# Designing a minibinder against an AraC family transcriptional regulator

The target is an AraC family transcriptional regulator from Oscillibacter, possibly a single domain of it.

Target sequence: MTMHMETMQEMTVVYIRCIGPYGTDNRDMMERLKRWARAKGLLESGFILGAAWDDPARTPPERCRYDVCLTTEGCFPELEEGMLTEWIPGGRYACFQGAHTPAGIQILWQTSFAALAEHGIAPAPGRPVLERYRSELLKQGLCELCIPI

Starting minibinder: MPKWFYYFLIGYLFGKKMYDAITRLRRRGDKEGARRAFEESTAAFTAFVEEETKEEDEEEFQSLFSDN

Backbone model:
Amino acid sequence: MTMHMETMQEMTVVYIRCIGPYGTDNRDMMERLKRWARAKGLLESGFILGAAWDDPARTPPERCRYDVCLTTEGCFPELEEGMLTEWIPGGRYACFQGAHTPAGIQILWQTSFAALAEHGIAPAPGRPVLERYRSELLKQGLCELCIPI
Amino acid sequence: MPKWFYYFLIGYLFGKKMYDAITRLRRRGDKEGARRAFEESTAAFTAFVEEETKEEDEEEFQSLFSDN
């Protein structure tokens, strides 16, 4: 698994927040966000992020925040109830690619943190770990995990 | 709830656990032990996930990310 360092700019997103054990409700919230974005013609101008704000080793699972996000260029059409806007912090991220499959995503989460430790790199607190779904990589059956450093 | 939803959380928690263990090895100067721990843990977790992931879980996952 290859680690790629990236400096990201701050990103404006529309998001739906899932609170609870990571992985719960993601299906429903993803479909809801995609339906809204499609109706507004926004799916082709942005991409999807999953932002995990809380470390499950330090935060009880029932309080963990996961945001299903669509990046925007700062212009927001009418939002549905439960949709909000936020900024994903810019800064340095260690990015890893994996297969866009159930197994691949799970392997990414474990392997990426283990790889950081093997390289002696610490995750930065206060910024989210990002699942990133860019169309060019999705076409190759790939997705990304970006860990703030 | 499908098992693969839990594996997101499990992957994260196990990754953090291995991060701590590997970091302790490096702090002791045992870089070869850290490299072995990384390789062995990632291989073991990969095998676990591939064994536990069902064809129907993969189909459900793809429907979440389809453009349809």

All structures and outcomes here are predictions from a model, and none has been checked by experiment.

## Y12T

Y12T is strongly disfavored by the calculation. In the starting design, Tyr12 of the binder's first helix rests against the target's Tyr22, Pro56, Trp109 and Phe113. A short, branched threonine probably cannot fill this largely aromatic site. The mutant has no reliable modelled pose, so its contacts cannot be described, and the starting design remains the running best.

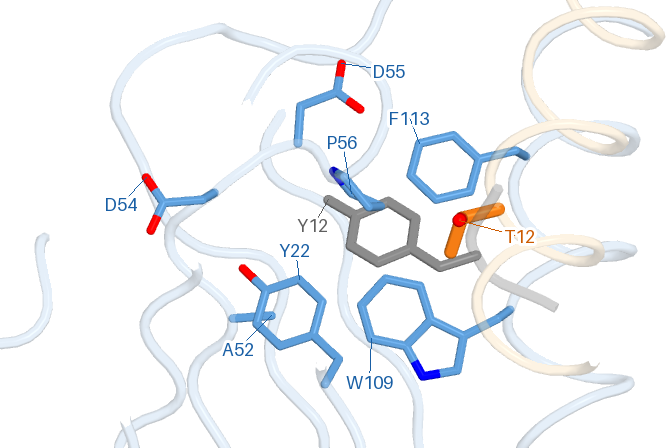
Y12T beside target Tyr22, Pro56, Trp109 and Phe113, with the old side chain gray, the new one orange and target residues blue. Only one of the repeated predictions is pictured each time, with dashes for its possible hydrogen bonds; the description keeps to bonds found in a majority of the models.

## P2N

With P2N, predicted affinity rises. Pro2, in the binder's opening loop, has no lasting contact with the target, whereas Asn2 hydrogen bonds to the backbone of target Thr24. Binder Gly11 also gains a backbone hydrogen bond with target Gln110, although Met1, Trp4 and Phe5 of the binder give up some packing. The gain may come from the new polar contacts or from freeing a backbone that proline restrains. This mutant becomes the running best.

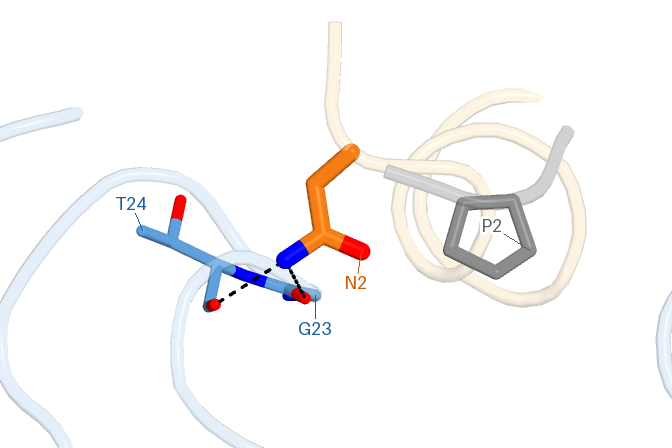
P2N near target Gly23 and Thr24, with the old binder overlaid on the new pose.

## M18A and Q62R

Together, M18A and Q62R are predicted to stabilize the complex. Met18, in the binder's first helix, only grazes target Gln110 and Ala114, while Ala18 sits against Ala114. A small, helix-friendly residue may let the surfaces meet more neatly. In the third helix, Arg62 keeps the packing of Gln62 against target His100 but loses its hydrogen bond to that residue's backbone. Neither change is tested alone, and both enter the running best.

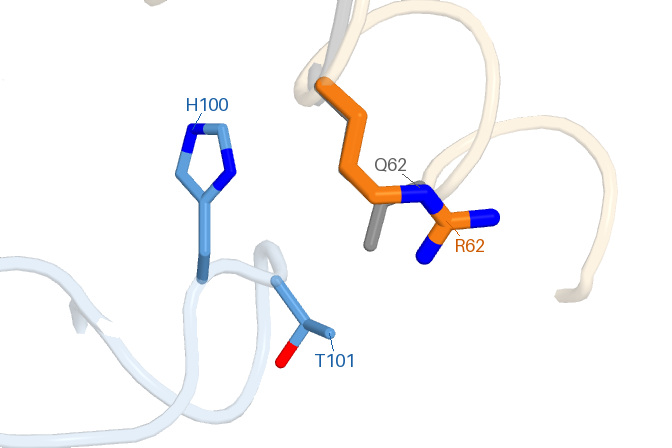
Q62R beside target His100 and Thr101.

## F38Y

F38Y leaves predicted affinity about where it is. Phe38, in the binder's second helix, covers target Thr111, Ala114, Ala115 and Glu118. Tyrosine keeps all but the Thr111 contact, and its hydroxyl finds no hydrogen-bond partner on the target. The shared ring seems to do the work, and the running best keeps Phe38.

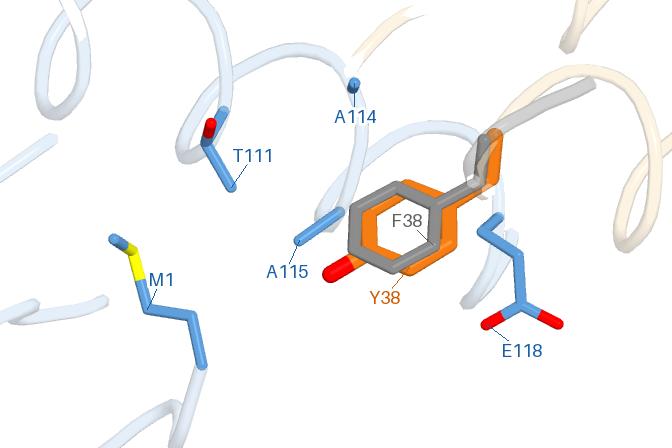
F38Y with target Thr111, Ala114, Ala115 and Glu118.

## Y7K and G15T

The mutant carrying Y7K and G15T is a far poorer predicted binder. Both positions lie in the binder's first helix. Tyr7 lies against target Pro102 and Gln106, but the flexible, charged Lys7 makes no persistent contact. Gly15 is within slight reach of target Trp109, Gln110, Phe113 and Ala114, and Thr15 presses on Gln110 and Phe113. Losing the ring, crowding a close helix approach, or both could explain the drop. Neither change is kept.

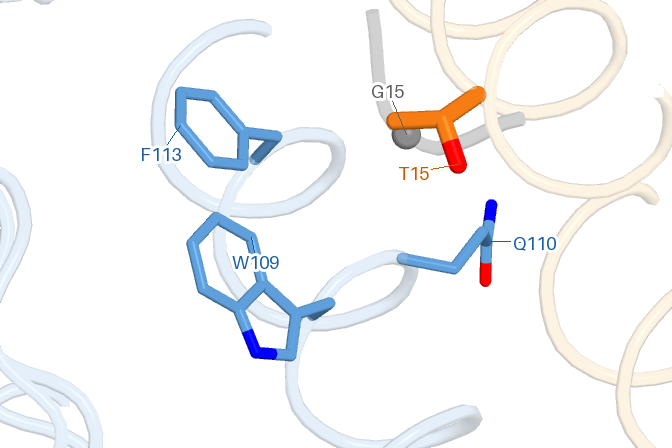
G15T facing target Trp109, Gln110 and Phe113.

## I22V

Predicted affinity falls with I22V. Ile22, in the binder's first helix, contacts target Ala114, Ala117 and Glu118. Valine, a carbon shorter, no longer reaches Ala114, and binder Phe38 loses target Thr111. The small target alanines apparently leave room that the binder needs to fill, so Ile22 stays.

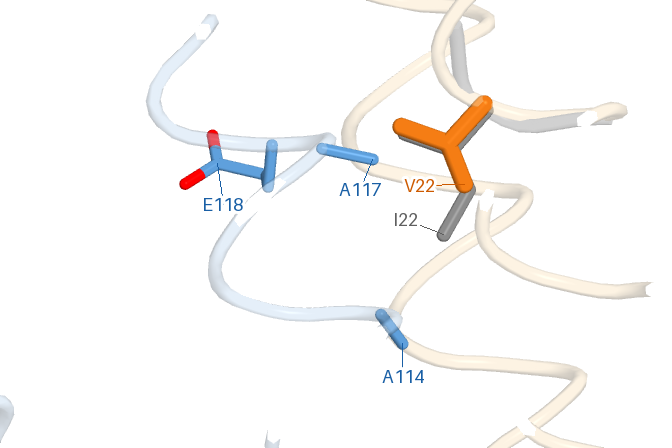
I22V against target Ala114, Ala117 and Glu118.

## Y7F

The calculation is essentially indifferent to Y7F. Without the hydroxyl, the binder's ring still lies on target Gln106 but loses Pro102. Next to it, binder Phe8 trades target Asn26 and Glu131 for Tyr22, Tyr66 and Trp109. The hydroxyl appears dispensable, but removing it brings no advantage, and Tyr7 is retained.

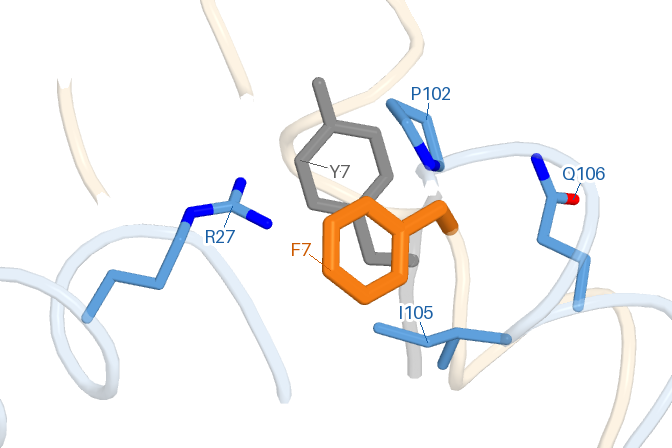
Y7F near target Pro102, Ile105 and Gln106.

## E60R

E60R neither stabilizes nor destabilizes the modelled complex appreciably. Glu60, in the binder's third helix, forms a salt bridge with target Arg27, while Arg60 has no stable partner on the target. Reversing the charge might be expected to hurt, but exposed salt bridges often contribute little because water competes for both charges. The running best keeps Glu60.

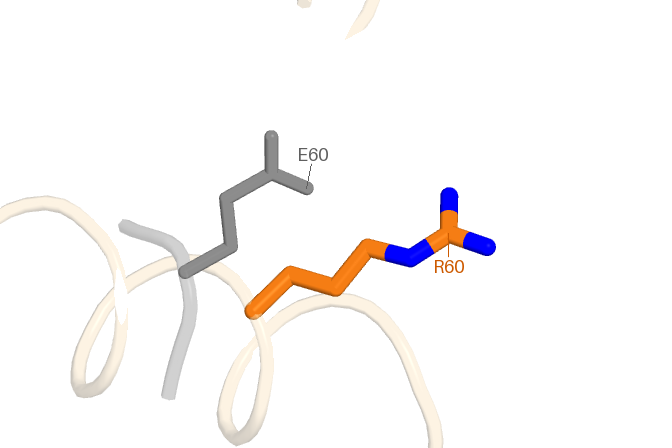
E60R with the old binder overlaid on the new pose and no target residue near enough to draw.

## E58Q

Predicted affinity holds steady with E58Q. Glu58, also in the binder's third helix, touches target Thr101 and Pro102, and glutamine keeps only Pro102. These are packing contacts, which suggests that the negative charge matters little here. The change is not carried forward.

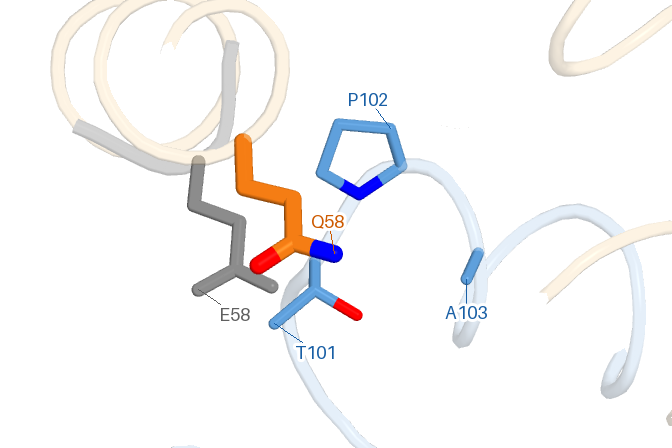
E58Q beside target Thr101, Pro102 and Ala103.

## L64F

The L64F mutant is about as good a predicted binder as the running best. Leu64, in the binder's third helix, lies along target Arg27, Met30 and Glu31, and its backbone hydrogen bonds to target Lys34. Phenylalanine keeps only Arg27 and Glu31. Either nonpolar side chain can apparently rest on the carbon portions of these charged residues. Leu64 remains.

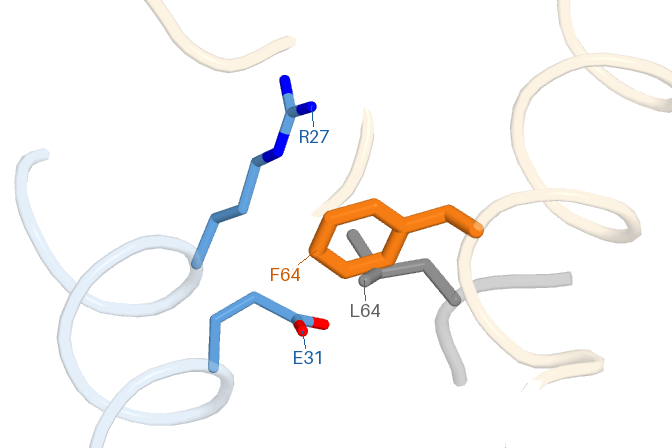
L64F beside target Arg27 and Glu31, with the old binder overlaid on the new pose.

## E56D

The calculation favors E56D. Glu56, in the loop before the binder's third helix, makes no consistent target contact, yet the shorter Asp56 settles against target Pro102. Contacts shift farther away too: binder Phe5 gains target Asn26 and Arg27, while binder Phe8 loses Asn26 and Glu131. Aspartate often suits turns and helix starts, so it may help shape the loop. The change joins the running best.

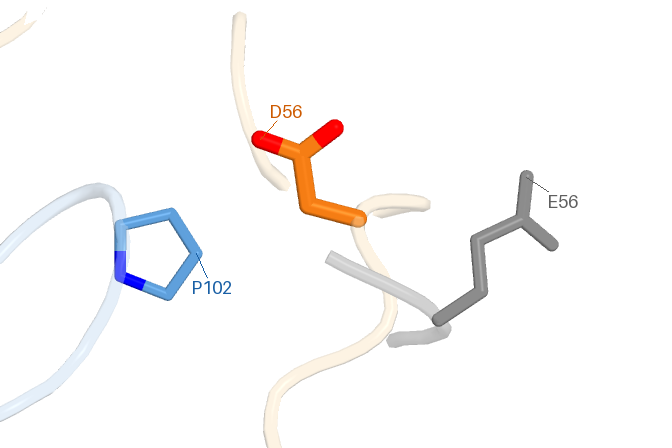
E56D next to target Pro102, with the old binder overlaid on the new pose.

## F45S and L64D

Combining F45S with L64D is predicted to destabilize the complex greatly. Phe45, in the binder's second helix, spans target Gln106, Ile107 and Gln110. Serine retains only Gln110, to which it hydrogen bonds. Asp64 keeps the backbone bond to target Lys34 and replaces leucine's packing on target Arg27 with a salt bridge, but it also sits near the like charge of target Glu31. The new polar bonds probably cannot repay the lost nonpolar cover and the repulsion. The cost cannot be divided between the changes, and both are discarded.

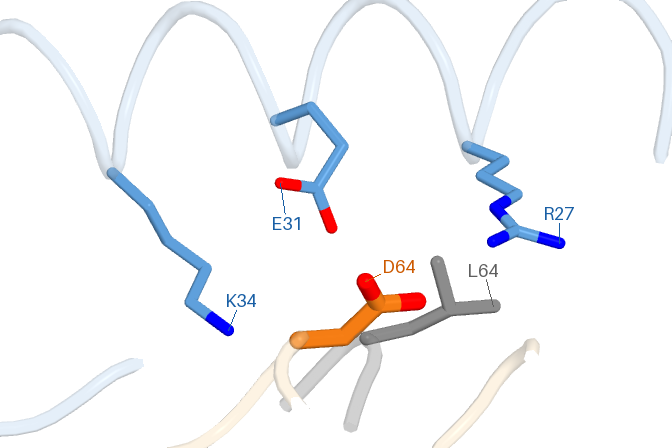
L64D among target Arg27, Glu31 and Lys34.

## K16L and D67N

K16L with D67N gives a better predicted binder. Lys16, in the binder's first helix, forms a salt bridge with target Asp55 and touches target Phe113. Leucine gives up Asp55 and packs against target Pro56 and Phe113, a good nonpolar match. In the binder's tail, Asp67 only brushes target Leu43 and Ser135. Asn67 rests on Leu43 and hydrogen bonds to Ser135 and the backbone of target Gly46. Its amide can donate a hydrogen bond, which a carboxylate cannot. Either change or both may be responsible, and both pass into the running best.

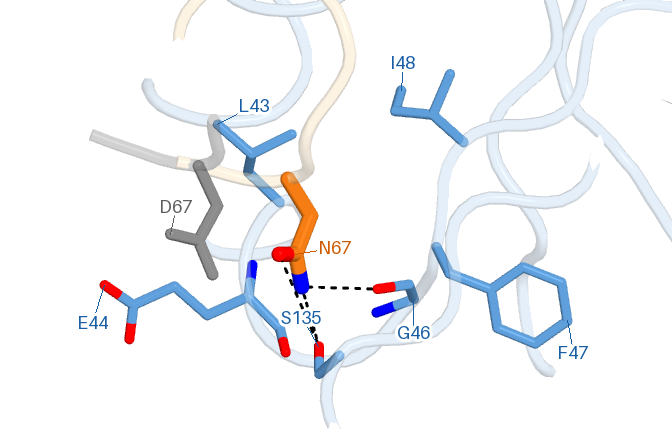
D67N near target Leu43, Gly46 and Ser135.

## F61N

F61N lowers predicted affinity. Phe61, in the binder's third helix, nestles against target His100, Thr101, Pro102 and Ile105, and the small, polar asparagine holds none of these contacts. Binder Asp56 also loses target Pro102, and binder Glu58 loses Thr101. The ring likely helps seat this whole stretch, and Phe61 is kept.

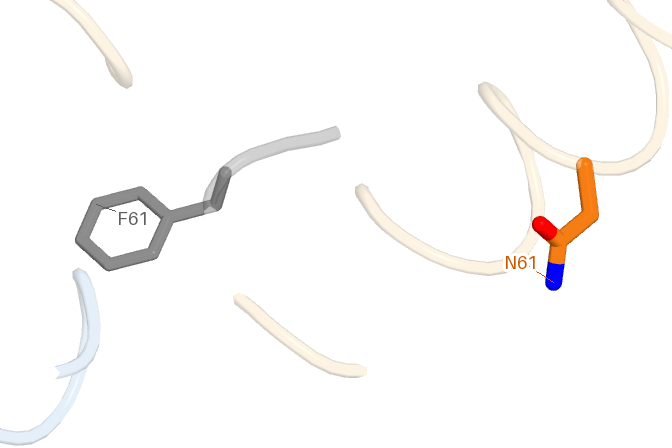
F61N with the old binder overlaid on the new pose and no target residue within drawing range.

## E60M

E60M is disfavored relative to the running best. Binder Met60 loses the salt bridge to target Arg27 and makes only glancing contact with it. Arginine also loses that bridge without an evident penalty, albeit in an earlier design, so the contacts alone do not explain this result. An exposed position may simply suit a charged residue better than a nonpolar one. Glu60 stays.

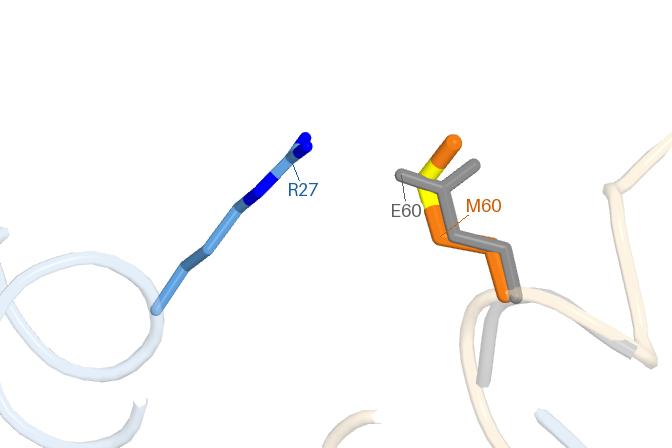
E60M beside target Arg27.

## R62P

R62P is predicted to destabilize the complex. Binder Arg62 leans on target His100, as glutamine does in earlier designs, but proline makes no sustained contact. Proline also lacks the backbone NH that supports a helix and may distort this one. Far along the chain, binder Phe5 loses target Asn26, Arg27 and Tyr66. The running best keeps Arg62.

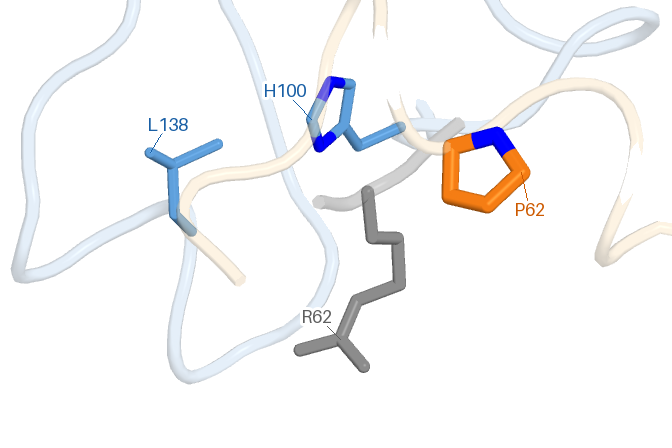
R62P near target His100 and Leu138.

## The final design

The overall best carries P2N, K16L, M18A, E56D, Q62R and D67N. It is a far better predicted binder than the starting design, and its interface is modelled with confidence.

Final sequence: MNKWFYYFLIGYLFGLKAYDAITRLRRRGDKEGARRAFEESTAAFTAFVEEETKEDDEEEFRSLFSNN

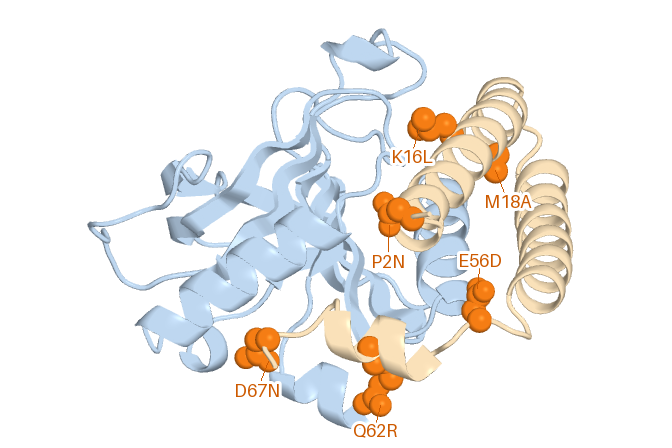
The final complex, with the target pale blue, the binder pale orange and side chains that differ from the start as orange spheres.

## What this target wants from a binder

The predictions favor large nonpolar side chains across the interface. The clearest cases are binder Tyr12 among target Pro56, Trp109 and Phe113, binder Phe61 against target His100, Pro102 and Ile105, and binder Ile22 over target Ala114 and Ala117. Binder positions 7 and 38 accept phenylalanine or tyrosine, and position 64 accepts leucine or phenylalanine. Binder Phe8 and Tyr19 also pack broadly in the model but are never varied.

Paired changes give less certain support for the binder's Gly15, Leu16, Ala18, Phe45, Arg62 and Asn67. In the binder's loops, the calculation favors the short polar residues Asn2, near target Thr24 and Asp25, and Asp56, against target Pro102.

The predictions argue against shrinking the binder's side chains at 12, 22 and 61, and against methionine at 60 or proline at 62. They also disfavor Lys7 with Thr15 and Ser45 with Asp64. A salt bridge alone is a poor guide: for this target, predicted affinity follows well-fitted packing more closely than charge pairing.